# A nanobody against a DUF4476 protein

A phenylalanine sits in a loop of our target, with a threonine on one side and an aspartate on the other, offering an aromatic ring right beside a negative charge. The target is a DUF4476 domain-containing protein from Hymenobacter sp. CRA2, possibly just one domain of it.

Target sequence: MRARSFDDQKVVLAKQALAETDINSEDLRRLLSGIDFDRGRLELAKFAYAHVADRHNFYRVYDVFTFDASVREMQQYIEQNRGA

Starting nanobody: QVQLVESGGGLVQAGGSLRLACIASGRTSDLNAMAWFRQAPGKEREFVAAIRLAGGIAYYGESVKGRFTISRDNAKNTVYLQMNRLKPEDTAVYFCAAILRGKNRLDSSERFDFWGQGTQVTVSS

The predicted pose of the binder on its target:
């Protein structure tokens, strides 16, 4: 619990900071780099996507992920939330 | 300008152990991580394990987690793969690979910039 809560705490704080503001893709990339594991990165990236002011640059975020499977999960999230 | 040389492969009975080594030479300061991939006949290359050269954080493929350990010796630019409780399904050519700084997605073989020639591991039942 404590080891996982390290990322969980960072994600909670980042979500609180983003609730009332926008973020650009590069700043999101840096924020995600401070999270240790892809599970937390995915949670935050999915939440933050609605707050990204320059979504055409979002692809720059993908190299924060340690695993290609995480990139695919984020891409699926974006496709499902494109307003189909 | 990085050369990778693997050693330590061979024939072993199921349940046994082997230790692979990969020695990196050349411009190794440009590297982010080193990894092991494996390829059995007729199959695609599979991610086995990776280690970041800064900080030593290790990552494992699901099929080997808990049985294999990746480690490094900074002084000798060498990465090791300790393979325990080997199964016939582990039979493959094992490749050492290295990826440049600035890249990630360490489970994707297409991302890796430098490759060794491979070493055969055969696990008999």
């Amino acid at each position: 619990m404590r080891a996982r809560s390290f990322d969980d705490q960072k994600v909670v704080l980042a979500k609180q900071a983003l609730a009332e503001t926008d973020i650009n893709s590069e700043d999101l990339r840096r924020l995600l780099s401070g999270i240790d594991f892809d599970r937390g990165r995915l949670e935050l990236a999915k939440f933050a996507y609605a707050h990204v002011a320059d979504r055409h640059n979002f692809y720059r975020v993908y190299d924060v992920f340690t695993f290609d499977a995480s990139v695919r999960e984020m891409q699926q999230y974006i496709e499902q939330n494109r307003g189909a | 300008q990085v050369q990778l040389v693997e050693s330590g492969g061979g024939l072993v009975q199921a349940g046994g152990s082997l230790r692979l080594a990969c020695i990196a030479s050349g411009r190794t300061s440009d590297l982010n991580a080193m990894a092991w991939f494996r390829q059995a006949p007729g199959k695609e290359r599979e991610f086995v394990a990776a280690i970041r050269l800064a900080g030593g954080i290790a990552y494992y493929g699901e099929s080997v987690k808990g049985r294999f350990t990746i480690s490094r010796d900074n002084a000798k630019n060498t990465v090791y793969l300790q393979m325990n409780r080997l199964k016939p399904e582990d039979t493959a050519v094992y490749f050492c690979a290295a990826i440049l700084r600035g890249k990630n997605r360490l489970d994707s073989s297409e991302r890796f910039d430098f490759w060794g020639q491979g070493t055969q591991v055969t696990v008999s039942s």

Numbering runs sequentially along each chain, with no antibody scheme. All structures and effects here come from comparing computed models, and none is measured.

That phenylalanine is the target's F67, between T66 and D68. At the start, the binder meets this stretch with Y59 from CDR2 and with N104, R105, L106 and D107 from CDR3, while its R111 pairs with the target's D63. Every swap is made in the binder and judged against the baseline, the best design so far.

## G55F

Q: Would you keep G55F or drop it?

A: Either way; predicted binding hardly shifts. The CDR2 glycine has no steady contact, and the new ring only grazes the target's R2. Binder residues I57 and Y59 gain contacts with the target's D36, while N104 loses a hydrogen bond to the target's F65 backbone. These changes may offset each other. The baseline stays.

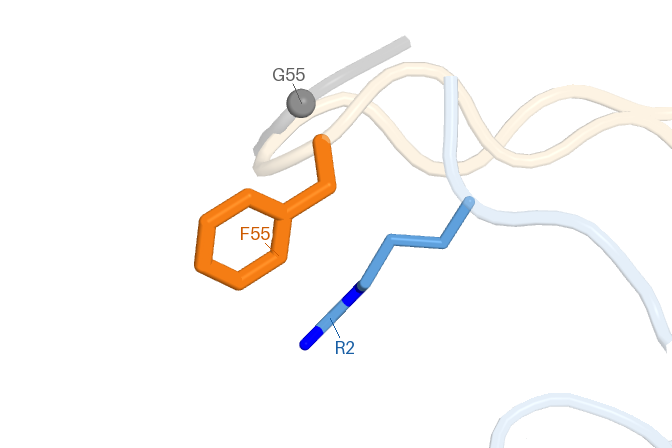
G55F near the target's R2, with the old side chain in gray, the new one in orange and target residues in blue. Dashes in these pictures mark polar contacts in a single prediction; a bond that most other predictions lack is treated as absent in the text.

## D107Y

Q: Could D107Y weaken the interaction?

A: Yes, it is predicted to. In CDR3, D107 rests against the target's F67 and hydrogen-bonds to the backbone of D68. With tyrosine, the binder has no reliable placement. A bulky ring may be unable to reproduce that short-range bond.

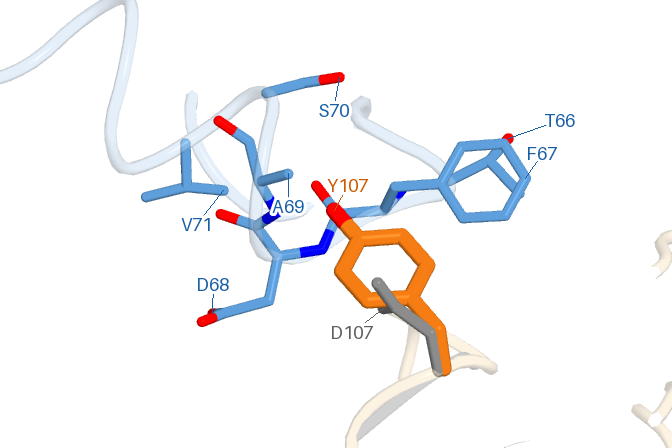
D107Y laid onto the earlier pose, beside target residues T66 to V71.

## N104V and D107Q

Q: How does binding shift, if at all, with N104V and D107Q?

A: It shifts downward in the model, and the pose becomes uncertain. N104 in CDR3 hydrogen-bonds to the target's backbone at D63, V64 and F65. Valine has no polar group for such work, and glutamine at 107 is longer than aspartate and uncharged. Either could be responsible.

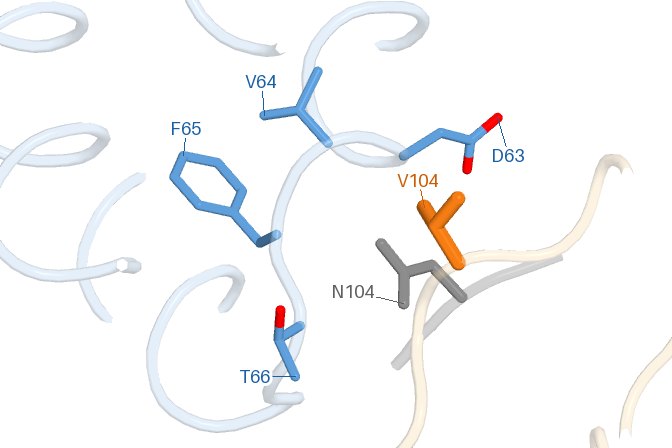
N104V beside the target's D63, V64, F65 and T66.

## G102Y and R105H

Q: Are G102Y and R105H likely to hurt?

A: Yes, predicted binding weakens, with no dependable pose. G102 in CDR3 has no steady contact, but R105 forms salt bridges with the target's D63 and D68 and lies against F67 and V71. Histidine is shorter and mostly neutral, so it may lose those pairings. Replacing a glycine could also distort the loop.

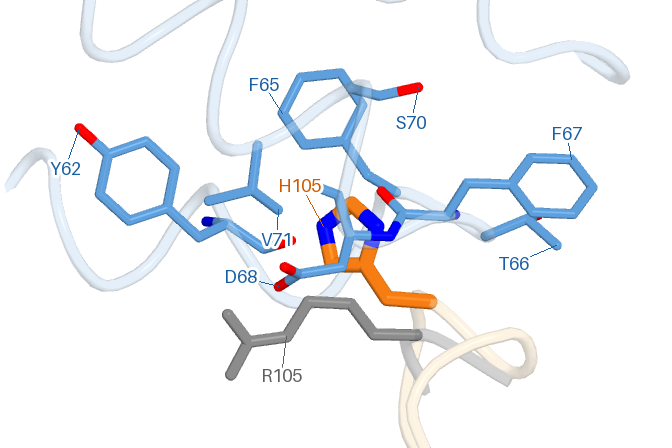
R105H laid onto the earlier pose, near the target's Y62, F67, D68 and V71.

## A54D and R111G

Q: Would you keep A54D with R111G, or drop them?

A: Keep them; predicted binding improves, and this becomes the baseline. Position 54 in CDR2 makes no steady contact before or after, and glycine at 111 gives up the salt bridge to the target's D63.

Elsewhere, I57 settles against the target's D36, Y59 bonds to that residue's backbone, and R105 bonds to the backbone of the target's Y62. N104 and R105 lose some bonds to the backbone at the target's V64 and F65. The binder may be seated better, but the contacts don't show which swap helps.

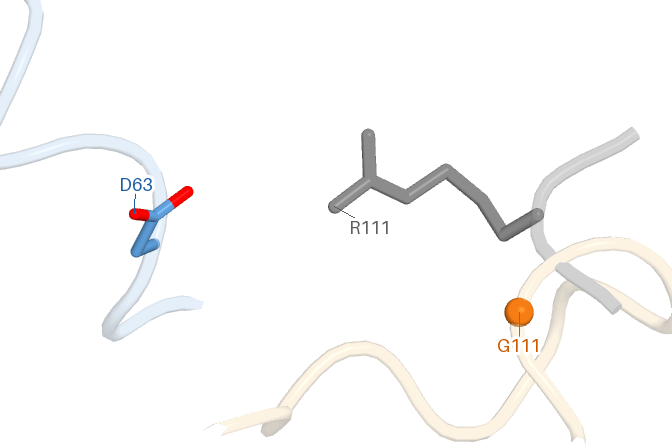
R111G and the target's D63.

## G55F and G56S

Q: Could G55F with G56S weaken the interaction?

A: Unlikely; the model expects it to strengthen, and both enter the baseline. Neither CDR2 glycine has a steady contact. Now F55 lies against the target's R2, and S56 brushes M1. An aromatic face suits arginine's flat, charged end, which may help. Yet G55F alone was neutral in the starting design, so the serine or the earlier swaps may matter too.

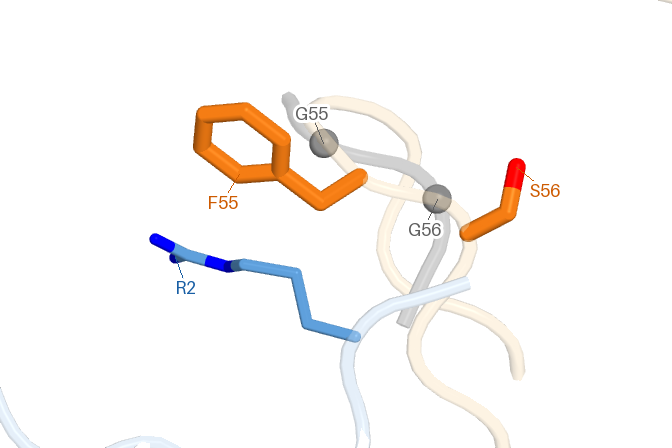
G55F and G56S with the target's R2.

## Y59L

Q: How does binding shift with Y59L?

A: It shifts sharply downward in the prediction. Y59 hydrogen-bonds to the target's D36 backbone and nestles against F37, T66 and F67, linking two target loops. Leucine is hydrophobic but has neither ring nor hydroxyl, which may be why the model cannot place this design.

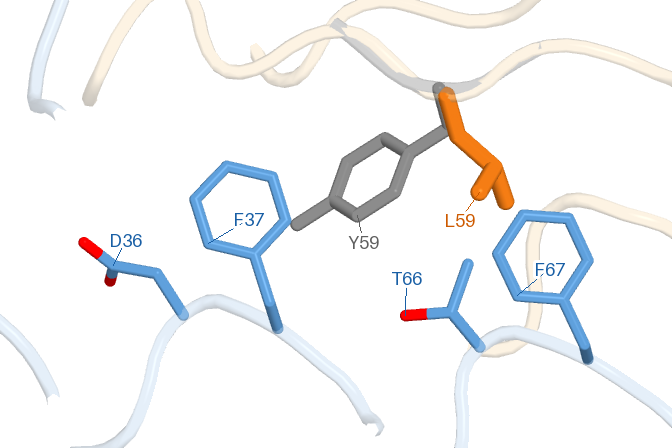
Y59L laid onto the earlier pose, among the target's D36, F37, T66 and F67.

## Y59A

Q: Is Y59A likely to hurt?

A: Yes, the predicted loss is large, and no clear pose emerges. A methyl group can hardly span the target's F37 and F67, and it cannot bond to D36. Since a small side chain fares poorly too, the trouble with leucine is probably more than a clash.

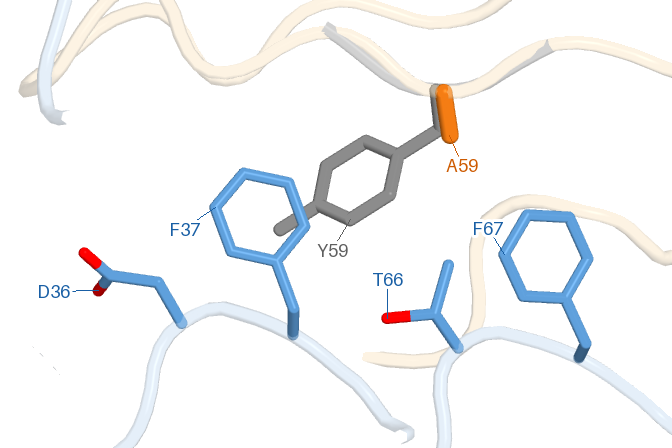
Y59A laid onto the earlier pose, with the target's D36, F37, T66 and F67.

## R105H

Q: Would you keep R105H on its own, or drop it?

A: Drop it; predicted binding suffers badly and the placement is uncertain. In this baseline, R105 bonds to the target's backbone at Y62 and F65, lies along F67 and forms a salt bridge with D68. This time the swap is isolated, and histidine probably lacks the reach and charge to do all that.

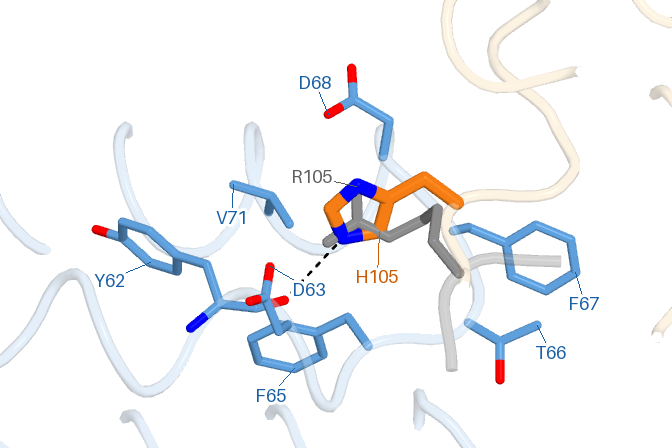
R105H near the target's Y62, F65, F67 and D68.

## A58T and N104D

Q: Could A58T with N104D weaken the interaction?

A: Yes, greatly, according to the model, which finds no convincing pose. A58 in CDR2 only skims the target's M1 and F37, while N104 bonds to the D63 backbone. Aspartate loses the amide's hydrogen-bond donor and brings negative charge toward an acidic residue. That is a plausible cause, though threonine could also crowd CDR2.

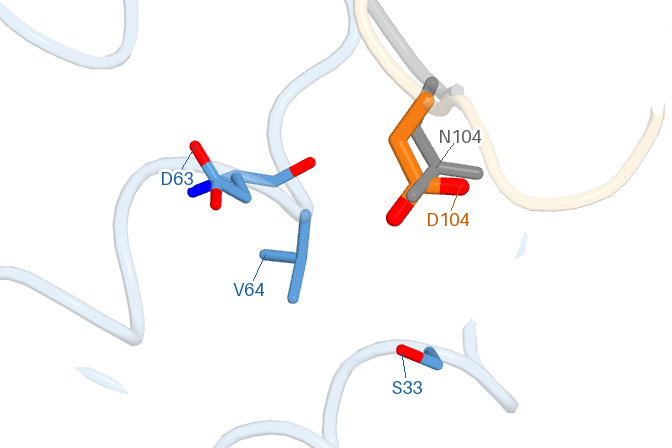
N104D laid onto the earlier pose, near the target's S33, D63 and V64.

## R105L and D107S

Q: How does binding shift with R105L and D107S?

A: Predicted binding falls steeply, and the pose is unresolved. Leucine cannot replace arginine's salt bridge to the target's D68. Serine removes a negative charge close to that same D68, but offers less surface to F67. Any relief from repulsion seems to be outweighed.

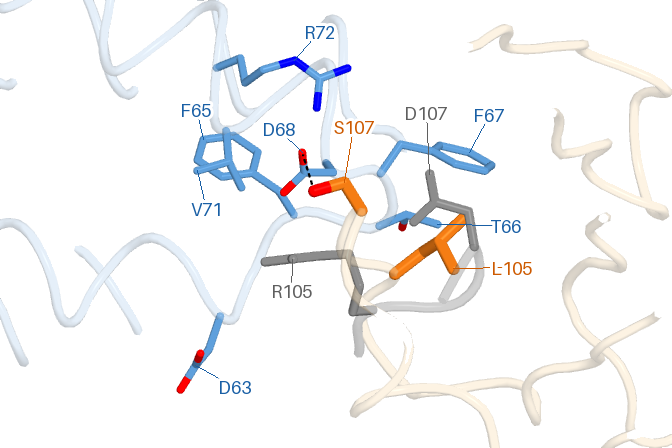
R105L and D107S near the target's F65, T66, F67 and D68.

## L106T

Q: Is L106T likely to hurt?

A: Yes, a large loss is predicted, with no trustworthy placement. L106 pairs backbone to backbone with the target's T66 and also rests against it. Threonine has the same backbone atoms, so the side chain seems to matter. Being smaller, polar and branched near the main chain, it may pack less well or reshape CDR3.

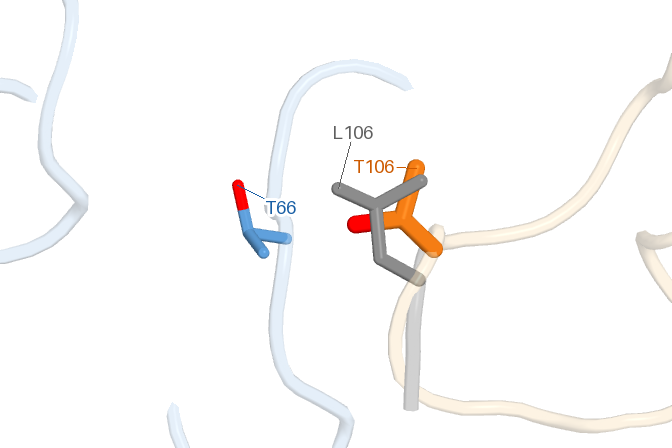
L106T laid onto the earlier pose, beside the target's T66.

## I57V

Q: Would you keep I57V or drop it?

A: Keep it; predicted binding improves, and V57 joins the baseline. Both residues sit in CDR2 against the target's D36 and F37, so the contacts don't explain the gain. Valine, shorter by one carbon, may simply fit more easily.

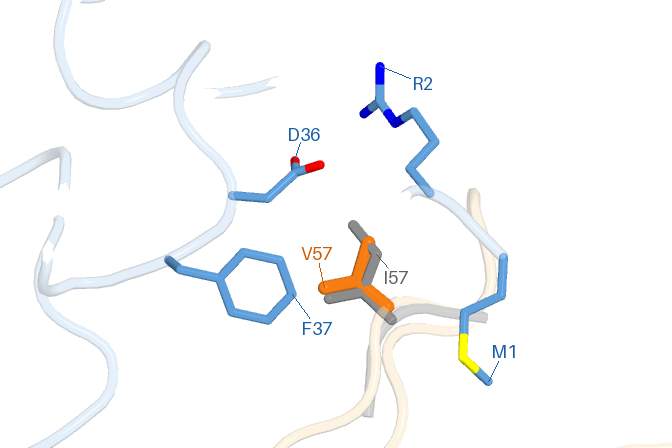
I57V near the target's M1, R2, D36 and F37.

## S56G and G111K

Q: Could S56G with G111K weaken the interaction?

A: Unlikely; it is predicted to strengthen it, and this is the new baseline. S56 rests on the target's M1, which the restored glycine only grazes. K111, like the glycine before it, makes no steady contact. Elsewhere in CDR3, S108 gains a hydrogen bond to the target's D68. That bond may contribute, but we cannot credit either swap alone.

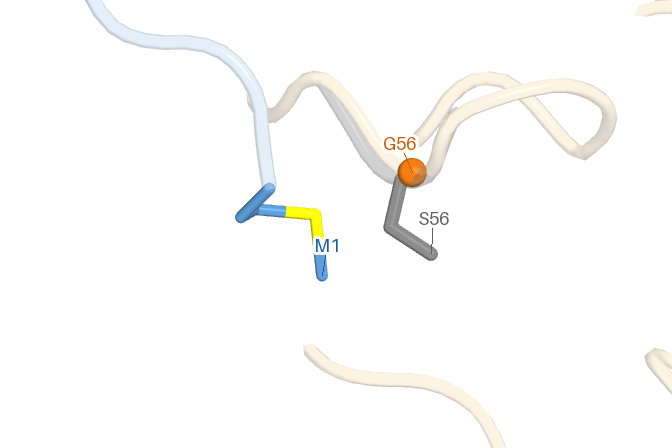
S56G beside the target's M1.

## F55L and Y59W

Q: How does binding shift with F55L and Y59W?

A: It shifts far downward in the model, leaving no firm pose. Leucine removes the ring lying on the target's R2. Tryptophan stays aromatic but is larger and lacks tyrosine's hydroxyl, so it may not fit among the target's D36, F37, T66 and F67. Earlier results make position 59 the likelier cause, without settling it.

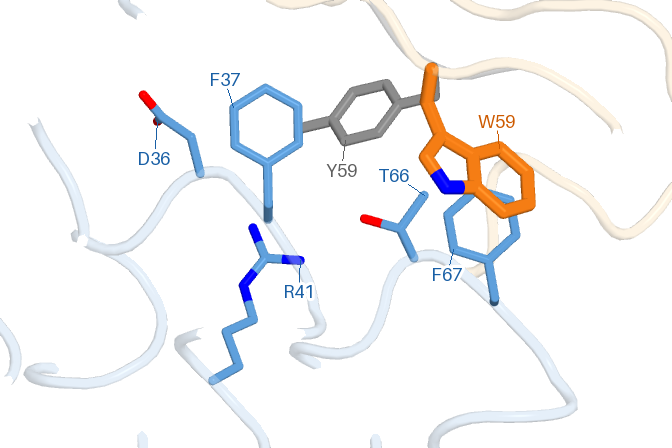
Y59W laid onto the earlier pose, near the target's D36, F37, R41, T66 and F67.

## R105E and L106Y

Q: Are R105E and L106Y likely to hurt?

A: Yes, predicted binding drops heavily, and the binder cannot be placed reliably. Glutamate would turn the attraction to the target's D68 into repulsion, while tyrosine adds bulk where leucine meets T66. Either might be enough.

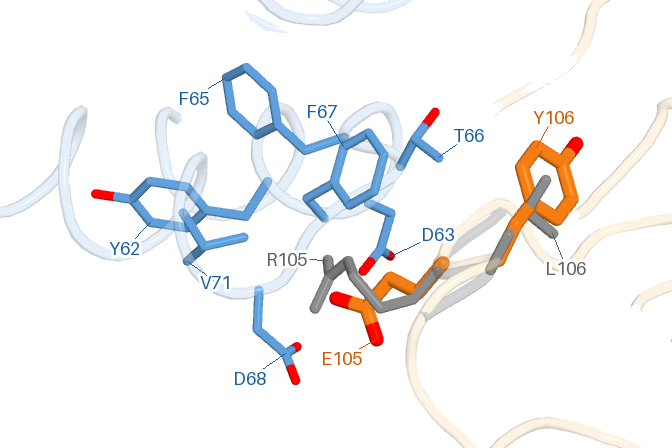
R105E and L106Y laid onto the earlier pose, near the target's D63, T66, F67 and D68.

## G56R and R105K

Q: Would you keep G56R with R105K, or drop them?

A: Drop them; predicted binding is much weaker and the pose is in doubt. Lysine retains the charge that suits the target's D68, but lacks arginine's broad group of donors for the Y62 and F65 backbone. Charge alone may be insufficient, although putting arginine at 56, by the target's M1 and positive R2, could also be the cause.

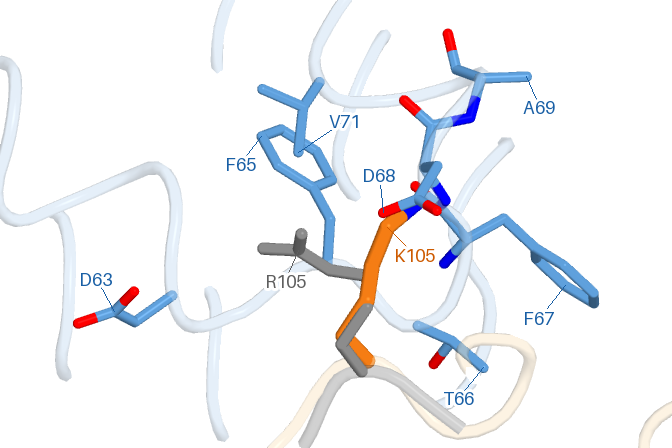
R105K laid onto the earlier pose, near the target's D63, F65, F67 and D68.

## What this target wants

The best design is the baseline reached with S56G and G111K. It differs from the start by A54D, G55F, I57V and R111K, and its predicted binding is far better, with a confidently modelled interface.

Final sequence: QVQLVESGGGLVQAGGSLRLACIASGRTSDLNAMAWFRQAPGKEREFVAAIRLDFGVAYYGESVKGRFTISRDNAKNTVYLQMNRLKPEDTAVYFCAAILRGKNRLDSSEKFDFWGQGTQVTVSS

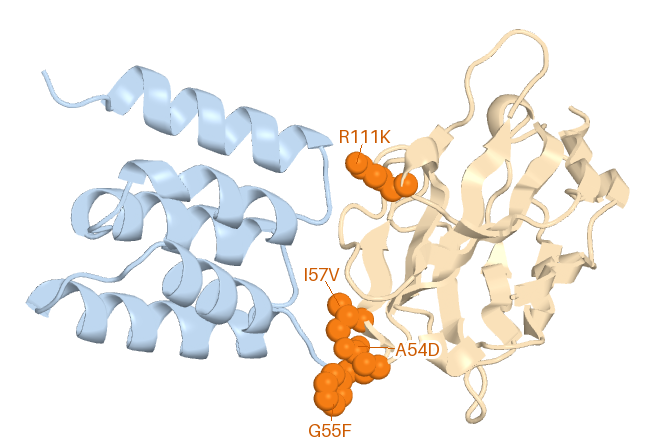
The final complex, with the target in pale blue, the binder in pale orange and side chains that differ from the start as orange spheres.

The predictions favor a binder that surrounds the target's F67, here with Y59, R105, D107 and the framework's F47. Position 59 wants tyrosine, whose ring meets the target's F37 and F67 while it bonds to the D36 backbone. Position 105 wants arginine, for the target's D68 and the nearby backbone. Leucine at 106 suits the target's T66, and aspartate at 107 is favored despite its closeness to D68. Asparagine at 104 is worth retaining, though it is never changed alone.

Around that core, the models favor a compact valine at 57 against the target's D36 and F37. They accommodate phenylalanine at 55 on the target's R2 and a hydrogen bond from S108 to the target's D68, and they need no salt bridge from position 111.

Avoid taking the ring from 59, reducing the reach or charge of 105, shrinking 106 to a polar residue or putting a bulky ring at 107. In these predictions, the gains come from swaps at the edge of the site that leave those core side chains in place.